Scientist: The target is an Immunity protein 35 domain-containing protein from Agromyces.

Target sequence: MLTLDEARAAFDRYAAREPLLIEGTLYVHRWYEDDSDYLPVWGAREFYVDDDHSYARWDQRVVFIDKRTGEVRLEFMPDHLDKIDAMTPVDERR

Starting nanobody sequence: EVQLVESGGGVVQPGRSLRLSCAASGFTFSDYWMHWVRQAPGKGLEWIGNISTDGKTRYNPSLKSLVTISRDDSTNTLYLQMNSLRAEDTAIYYCAREGQDDTGLRPVLDYWGKGTLVTVSS

A model of the two together, with the target as the first chain:
């Protein structure tokens, strides 16, 4: 099973290959999980840290990272709301 | 129930101007940042710009000289003024509300209208 640090590395590799459609500096605000996947909440640092709404991410994509394989899947968030609502925050100090 | 209804689309000739409206209901319009987004045929979504609760605007740099966003909180209406329209401005134009959820588990633009079609045709 992937650790959170391994999931962070998987996301970083994915983002280096695939242009995520953001303005500004790529930033992961929080991590969520369920039994199968990690879910990074990503966007612009300027939005999440500096409260600059001109950097709001306007698309509706999410990424799931498979805990067993590290596979990164880009998905349309509205298709997965029941799954997402059941996910819990990762304790990032662990 | 949150509703956003765009209007003002239609067929216009190149070089003309057009103003789109977005009628908002079901929420306190003045408390929310609002956005315009468009989608040309066969293309992805393109962000146009936004407007803050106090009327400050930001624009997609490639569109900045061509568009103006305004809001009238007394009528719960968002506006998009477009000038010097070109064929590449043909698209469905959506208004969208910026949500206030800070968990990140919902889209940043949480409610969208059905869109209004603008066709720029000679």
């Amino acid at each position: 099973m992937l650790t959170l640090d391994e999931a962070r590395a998987a996301f970083d590799r994915y983002a280096a290959r695939e242009p995520l459609l953001i303005e500004g500096t790529l930033y992961v605000h929080r991590w969520y999980e369920d039994d199968s996947d990690y879910l990074p909440v990503w966007g612009a640092r300027e939005f999440y840290v500096d409260d600059d709404h001109s950097y709001a991410r306007w698309d509706q994509r999410v990424v799931f990272i498979d805990k067993r394989t590290g596979e990164v899947r880009l998905e349309f968030m509205p298709d997965h709301l029941d799954k997402i609502d059941a996910m819990t925050p990762v304790d990032e100090r662990r | 129930e949150v509703q956003l209804v765009e209007s003002g689309g239609g067929v216009v000739q190149p070089g003309r101007s057009l103003r789109l409206s977005c009628a908002a209901s079901g929420f306190t319009f003045s408390d929310y940042w609002m956005h315009w987004v468009r989608q040309a045929p066969g293309k992805g979504l393109e962000w146009i710009g936004n407007i803050s609760t106090d009327g400050k605007t930001r624009y997609n740099p490639s569109l900045k000289s061509l568009v103006t966003i305004s809001r009238d909180d007394s009528t719960n209406t968002l506006y998009l003024q477009m000038n010097s329209l070109r064929a590449e401005d043909t698209a469905i134009y959506y208004c969208a509300r910026e949500g206030q959820d800070d968990t990140g588990l919902r889209p940043v633009l949480d409610y969208w209208g059905k869109g209004t079609l603008v066709t720029v045709s000679s």

Colleague: Every structure and binding outcome here comes from a prediction, not a measurement.

Scientist: Take E98D with T103A, both in the binder's CDR3 loop. Glu98 lies against target His53 and hydrogen-bonds to it, while the Thr103 backbone bonds to target Tyr32. Is this variant better, worse or a tie?

Colleague: Predicted worse, with no reliable bound structure, so the start remains the parent sequence. The shorter aspartate may reach the histidine poorly, though either substitution could be responsible.

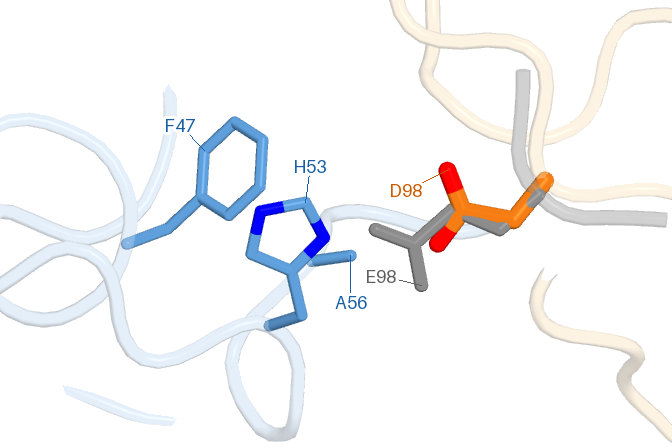
E98D is shown near target Phe47, His53 and Ala56, with the old side chain gray, the new one orange and target residues blue. In every panel, a dashed line is a polar contact in that particular model; some don't hold up in repeat predictions, and the text doesn't count them.

Scientist: Next are K56S in CDR2 and G104Y in CDR3. Lys56 has no stable contact, and Gly104 only grazes target Val41 and Met77. Does the pair strengthen or weaken binding?

Colleague: It is predicted to strengthen it, and this becomes the parent sequence. Ser56 also lacks a stable contact, but Tyr104 rests against target His29, Val41, Phe47 and Tyr48. A ring covering that largely aromatic patch plausibly helps, although neither substitution is tested alone.

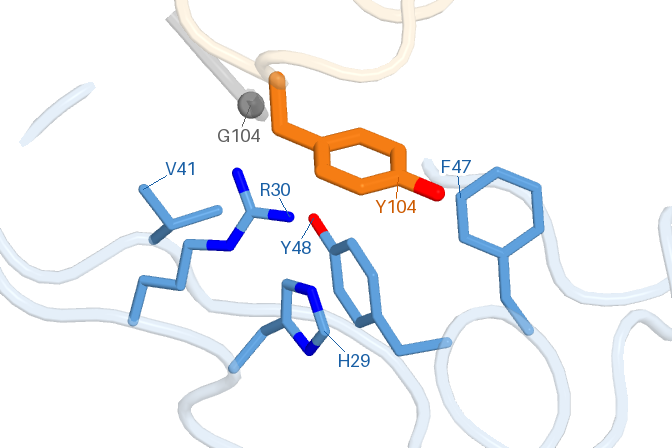
G104Y is shown with target His29, Val41, Phe47 and Tyr48.

Scientist: Which way does affinity move with W33Q and E98Q? Binder Trp33, in CDR1, and Glu98 both contact target His53.

Colleague: Sharply downward in the prediction, with no dependable placement. Losing the indole and the carboxylate together may leave that histidine poorly held.

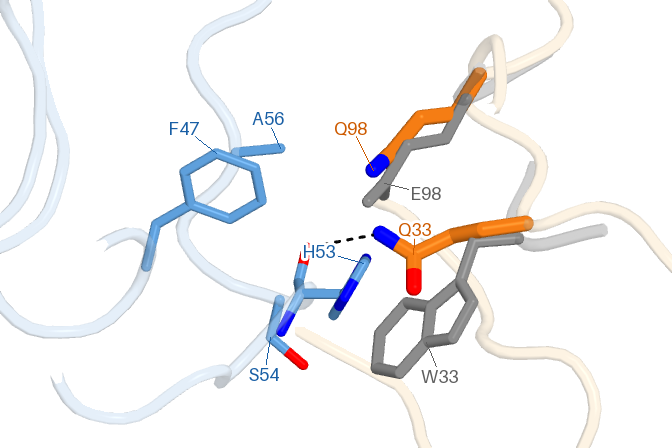
W33Q and E98Q appear with target Phe47, His53, Ser54 and Ala56.

Scientist: Do W33Q, N50L and D102W weaken or strengthen the grip? Trp33 leans on target His53, Asn50 in CDR2 skims target His53 and Ser54, and the Asp102 backbone in CDR3 hydrogen-bonds to target Arg30.

Colleague: They weaken the predicted grip greatly, and the new contacts are uncertain. Both variants carrying W33Q fare badly, suggesting that the tryptophan matters, but both carry other substitutions too.

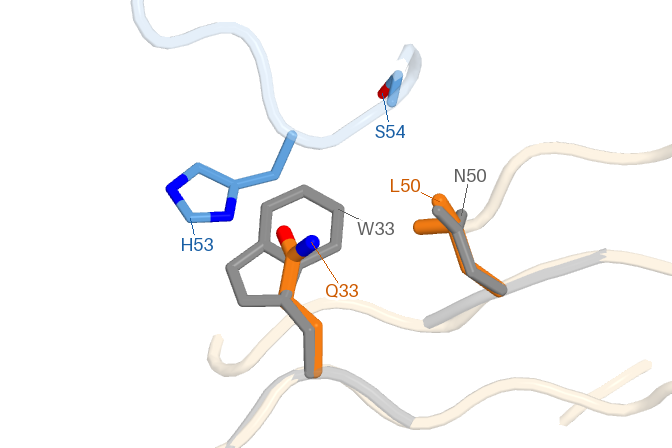
N50L and W33Q are laid onto the parent's pose beside target His53 and Ser54.

Scientist: Judge E98R with T103V. Glu98 bonds to target His53, and Thr103 now just brushes target Arg30 and Tyr32. Does binding drop?

Colleague: Yes, predicted binding drops steeply, and no trustworthy complex emerges. Arginine is longer, positive and a hydrogen-bond donor, so it probably cannot partner the histidine as glutamate does.

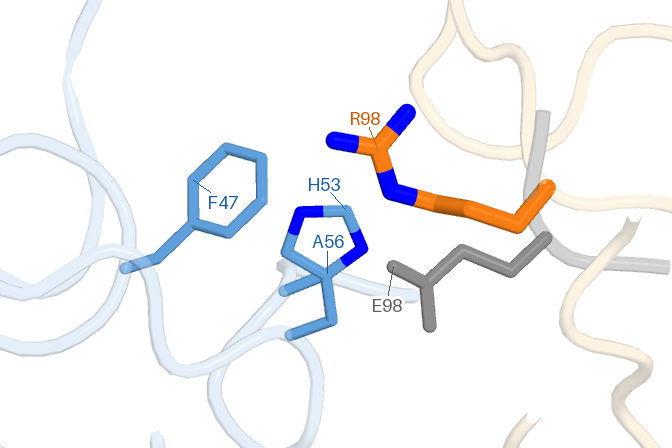
E98R is drawn with target Phe47, His53 and Ala56.

Scientist: Do D102N, Y104G and L105F make the binder stickier? Asp102 bonds to target Arg30, Tyr104 covers the aromatic patch, and Leu105, also in CDR3, touches target Tyr32 and Ile84.

Colleague: No, it is modelled as far less sticky, with no settled position. Removing the tyrosine ring without compensation may contribute.

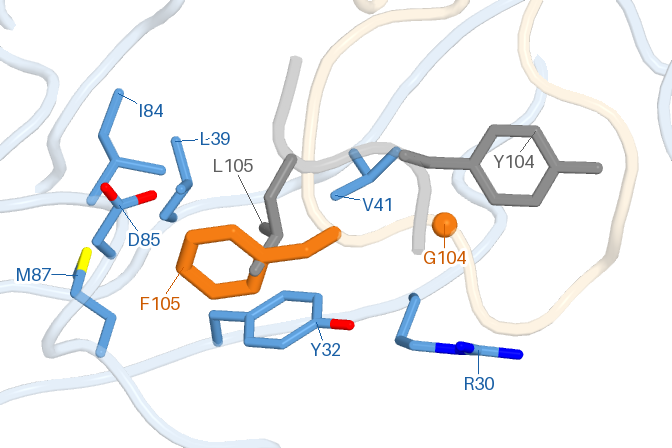
L105F and Y104G appear with target Tyr32, Leu39, Val41 and Ile84.

Scientist: Now combine Y104G and L105F with P107G. The first two replace the same contacting residues, and Pro107 in CDR3 sits against target Gln60 and Met77. Better, worse or a tie?

Colleague: Predicted worse. The binder shifts, Gly104 grazes target Tyr32, and Phe105 meets target Tyr32, Leu39, Val41 and Ile84. Gly107 forms a backbone-to-backbone hydrogen bond with target Arg57. However, binder Arg106 loses target Leu81 and its salt bridge to target Asp85. Those losses and the missing tyrosine may outweigh the gains.

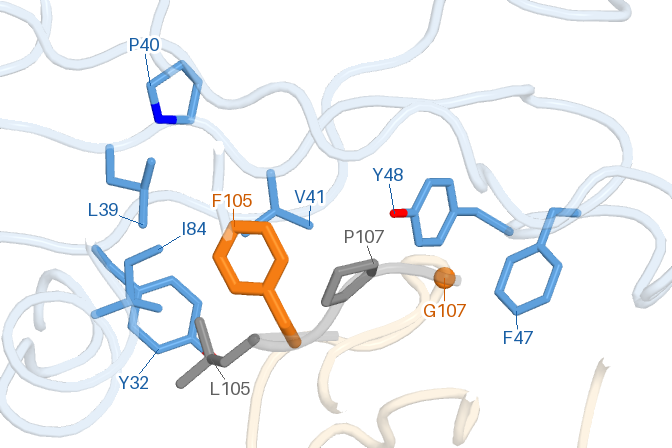
L105F and P107G are shown with target Tyr32, Leu39, Val41, Phe47 and Ile84.

Scientist: Are R58K, Y104N and L109I expected to strengthen or weaken binding? Binder Arg58 in CDR2 touches target Ser54, Tyr104 covers the aromatic patch, and Leu109 in CDR3 meets target Trp58.

Colleague: They are expected to weaken it greatly. Lys58 bonds to target Asp52 and Ser54, and Ile109 still meets target Trp58, but Asn104 finds no lasting partner. Leaving the patch uncovered seems the likeliest cost.

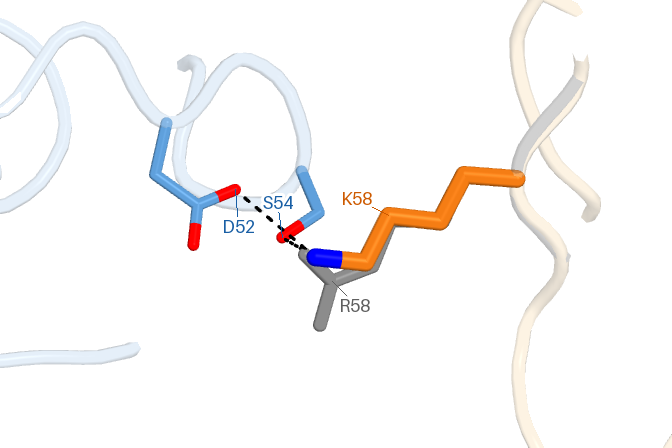
R58K is shown by target Asp52 and Ser54, with the old binder laid onto the new pose.

Scientist: Where does affinity go with R58Y, P107G and V108I? Arg58 touches target Ser54, Pro107 touches target Gln60 and Met77, and neighbouring Val108 touches target Phe47 and Ala56.

Colleague: Predicted affinity goes down, and the pose changes. Tyr58 has no stable contact, Gly107 again bonds to the target Arg57 backbone, and Ile108 meets target Met77. Binder Tyr104 loses target His29 and Tyr48, so the tyrosine may fit this arrangement less well.

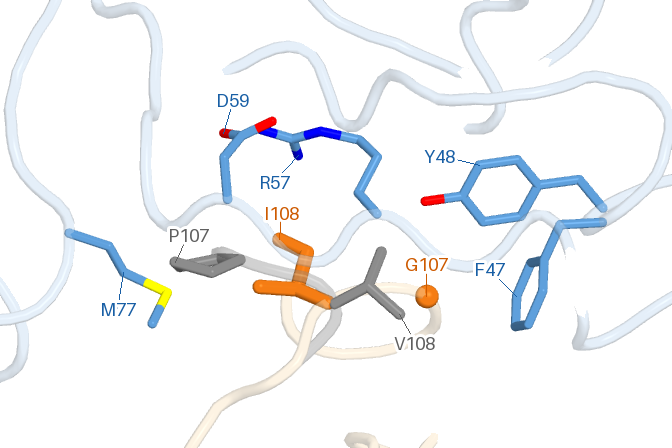
P107G and V108I appear with target Phe47, Arg57 and Met77, with the old binder laid onto the new pose.

Scientist: Do T103S, Y104A and P107G loosen or tighten the grip? Thr103 brushes target Arg30 and Tyr32, Tyr104 covers the aromatic patch, and Pro107 meets target Gln60 and Met77.

Colleague: They tighten the predicted grip greatly, giving the new parent sequence. In a shifted pose, Ser103 skims target Tyr32, Ala104 rests on it, and Gly107 bonds to the target Arg57 backbone. Binder Leu105 trades target Tyr32 for Met77, binder Arg106 bonds to target His29, and binder Glu98 gains target Phe47.

Glycine offers a backbone NH that proline lacks. Yet two poorer variants make the same bond, so the benefit probably depends on the combination, with small residues at binder positions 103 and 104 helping the loop settle.

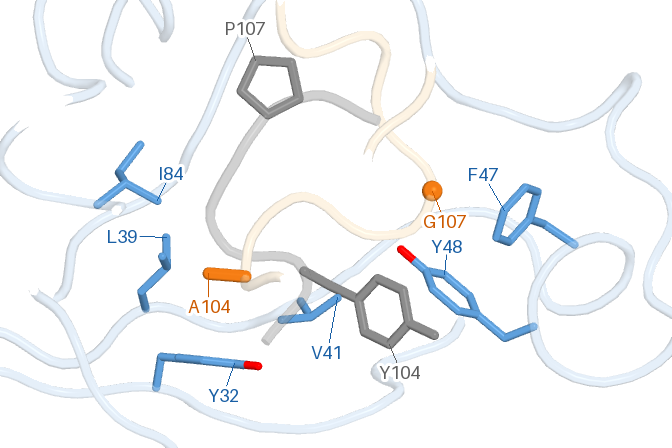
Y104A and P107G appear with target Tyr32, Val41, Phe47 and Tyr48, with the old binder laid onto the new pose.

Scientist: Judge E98W with L109W. Glu98 contacts target Phe47 and His53, while Leu109 lies against target Trp58 and shares a backbone hydrogen bond with target Arg57. Does binding drop?

Colleague: Yes, computed binding falls heavily, leaving no credible complex. Two bulky indoles may overcrowd these sites.

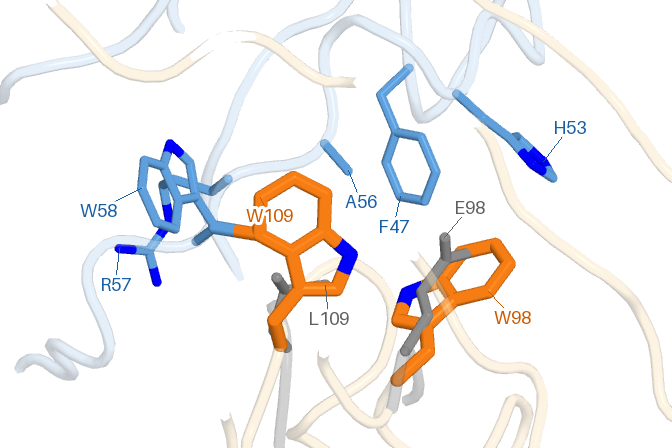
L109W and E98W are drawn with target Phe47, His53, Arg57 and Trp58.

Scientist: Is the binder stickier with W33T, G107E and V108Q? Trp33 contacts target His53, Gly107 bonds to target Arg57, and Val108 lightly touches target Arg57 and Met77.

Colleague: No, it is predicted to be much less sticky, and its placement is unresolved. Threonine lacks tryptophan's broad face, and glutamate may obstruct the close approach of the backbones, but the effects cannot be separated.

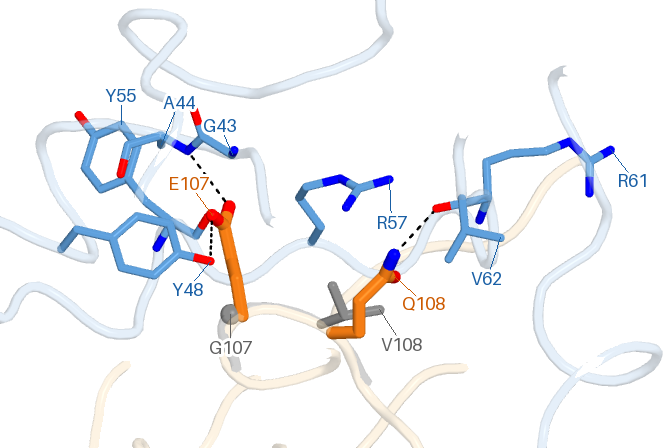
G107E and V108Q appear with target Gly43, Tyr48, Arg57 and Val62.

Scientist: Tag N50T with E98N as better, worse or a tie. Asn50 hydrogen-bonds to the target His53 backbone, and Glu98 bonds to that histidine while touching target Phe47.

Colleague: A predicted tie, so the parent sequence stays. Thr50 contacts target Ser54, and Asn98 keeps the glutamate's partners and hydrogen bond. This suggests that hydrogen bonding matters more here than charge. Asparagine is as short as aspartate, so length alone is a doubtful explanation for the E98D variant, although that had a different parent.

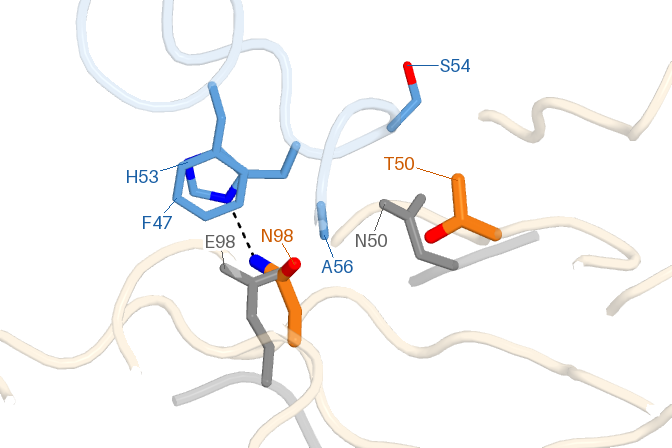
E98N and N50T are shown with target Phe47, His53, Ser54 and Ala56.

Scientist: Do S103V and G107V strengthen or weaken binding? Ser103 skims target Tyr32, and Gly107 pairs with the target Arg57 backbone.

Colleague: They are predicted to weaken it severely, with no reliable structure to inspect. Branched valines may crowd the interface or restrict a loop shape that glycine allows.

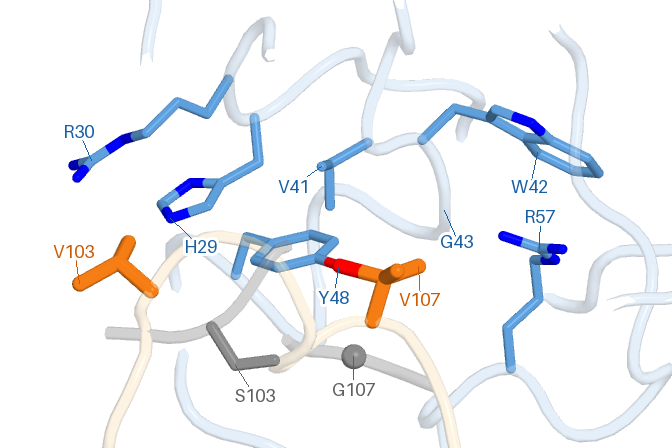
G107V and S103V appear with target His29, Arg30, Tyr48 and Arg57.

Scientist: Which direction does affinity take with E98F and Y111F? Glu98 engages target Phe47 and His53, and Tyr111, at the end of CDR3, touches target Leu81.

Colleague: Far downward, as computed. Phe98 contacts target Phe47, His53 and Ala56 but cannot make the hydrogen bond, and Phe111 has no stable partner. Binder Asn50 also loses its bond to target His53. Nonpolar contact apparently does not replace those bonds, though Y111F may share the blame.

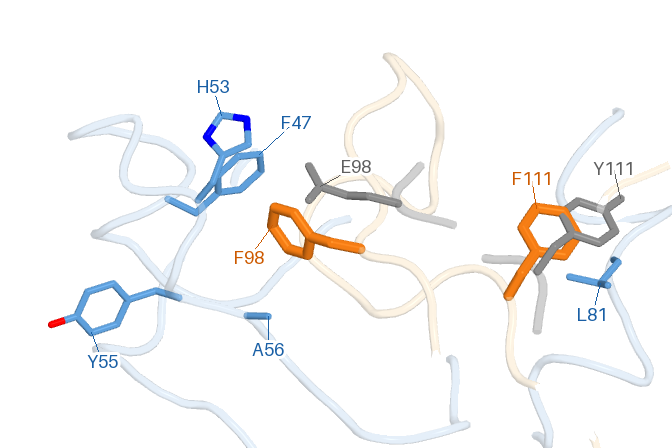
E98F and Y111F are drawn with target Phe47, His53, Ala56 and Leu81.

Scientist: Do S103I and A104I make the binder stickier? Ser103 grazes target Tyr32, and Ala104 rests against it.

Colleague: No, far less sticky in the prediction. Ile103 meets target Tyr32, and Ile104 reaches target Leu39, Val41 and Ile84. Meanwhile, binder Leu105, Arg106 and Tyr111 lose their packing against target Ile84, His29 and Leu81, respectively. The added bulk seems to displace useful contacts along the loop.

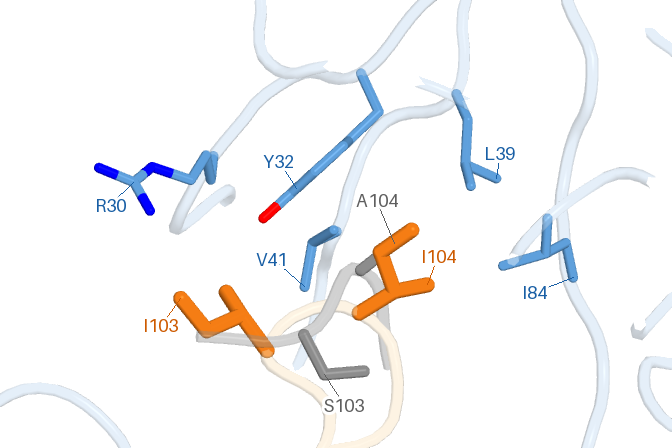
A104I and S103I appear with target Tyr32, Leu39, Val41 and Ile84.

Scientist: Which variant is best overall?

Colleague: The one carrying K56S, T103S, G104A and P107G relative to the start. It is predicted to bind far better, with a confidently modelled interface.

Its sequence is: EVQLVESGGGVVQPGRSLRLSCAASGFTFSDYWMHWVRQAPGKGLEWIGNISTDGSTRYNPSLKSLVTISRDDSTNTLYLQMNSLRAEDTAIYYCAREGQDDSALRGVLDYWGKGTLVTVSS

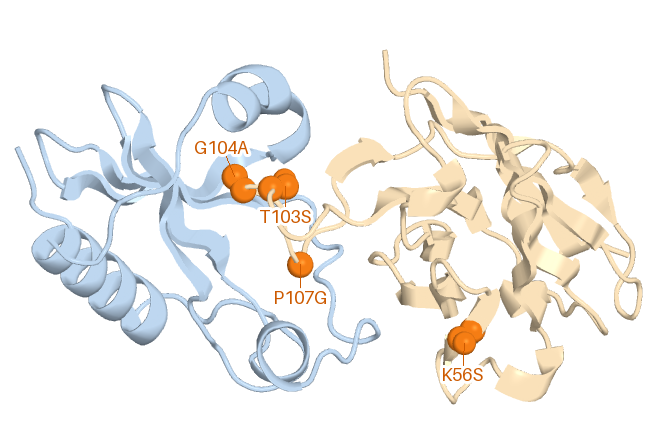
The final complex shows the target in pale blue and the binder in pale orange, with side chains that differ from the start as orange spheres.

Scientist: What does this target want from a binder?

Colleague: The predictions favor a CDR3 that pairs with the target Arg57 backbone through binder Gly107 and Leu109, together with small side chains at binder positions 103 and 104. In that arrangement, binder Leu105 supplies nonpolar contact with target Met77 and Ile84, binder Arg106 hydrogen-bonds to target His29 and Tyr48, and binder Tyr111 meets target Leu81.

Around target His53, they favor the binder's aromatic Trp33 and a hydrogen-bonding residue at position 98, either glutamate alongside Asn50 or asparagine alongside Thr50. Nearby, binder Arg58 offers a positive charge to target Asp52. Target Trp58 is met by the binder's hydrophobic Leu109 and framework Leu45, Trp47 and Trp112.

They disfavor variants that remove the binder's Trp33, put arginine or an aromatic ring at 98, replace Gly107 with valine or glutamate, or add branched bulk at 103 and 104. Because the substitutions come in groups, these preferences are firmer for combinations than for any single residue.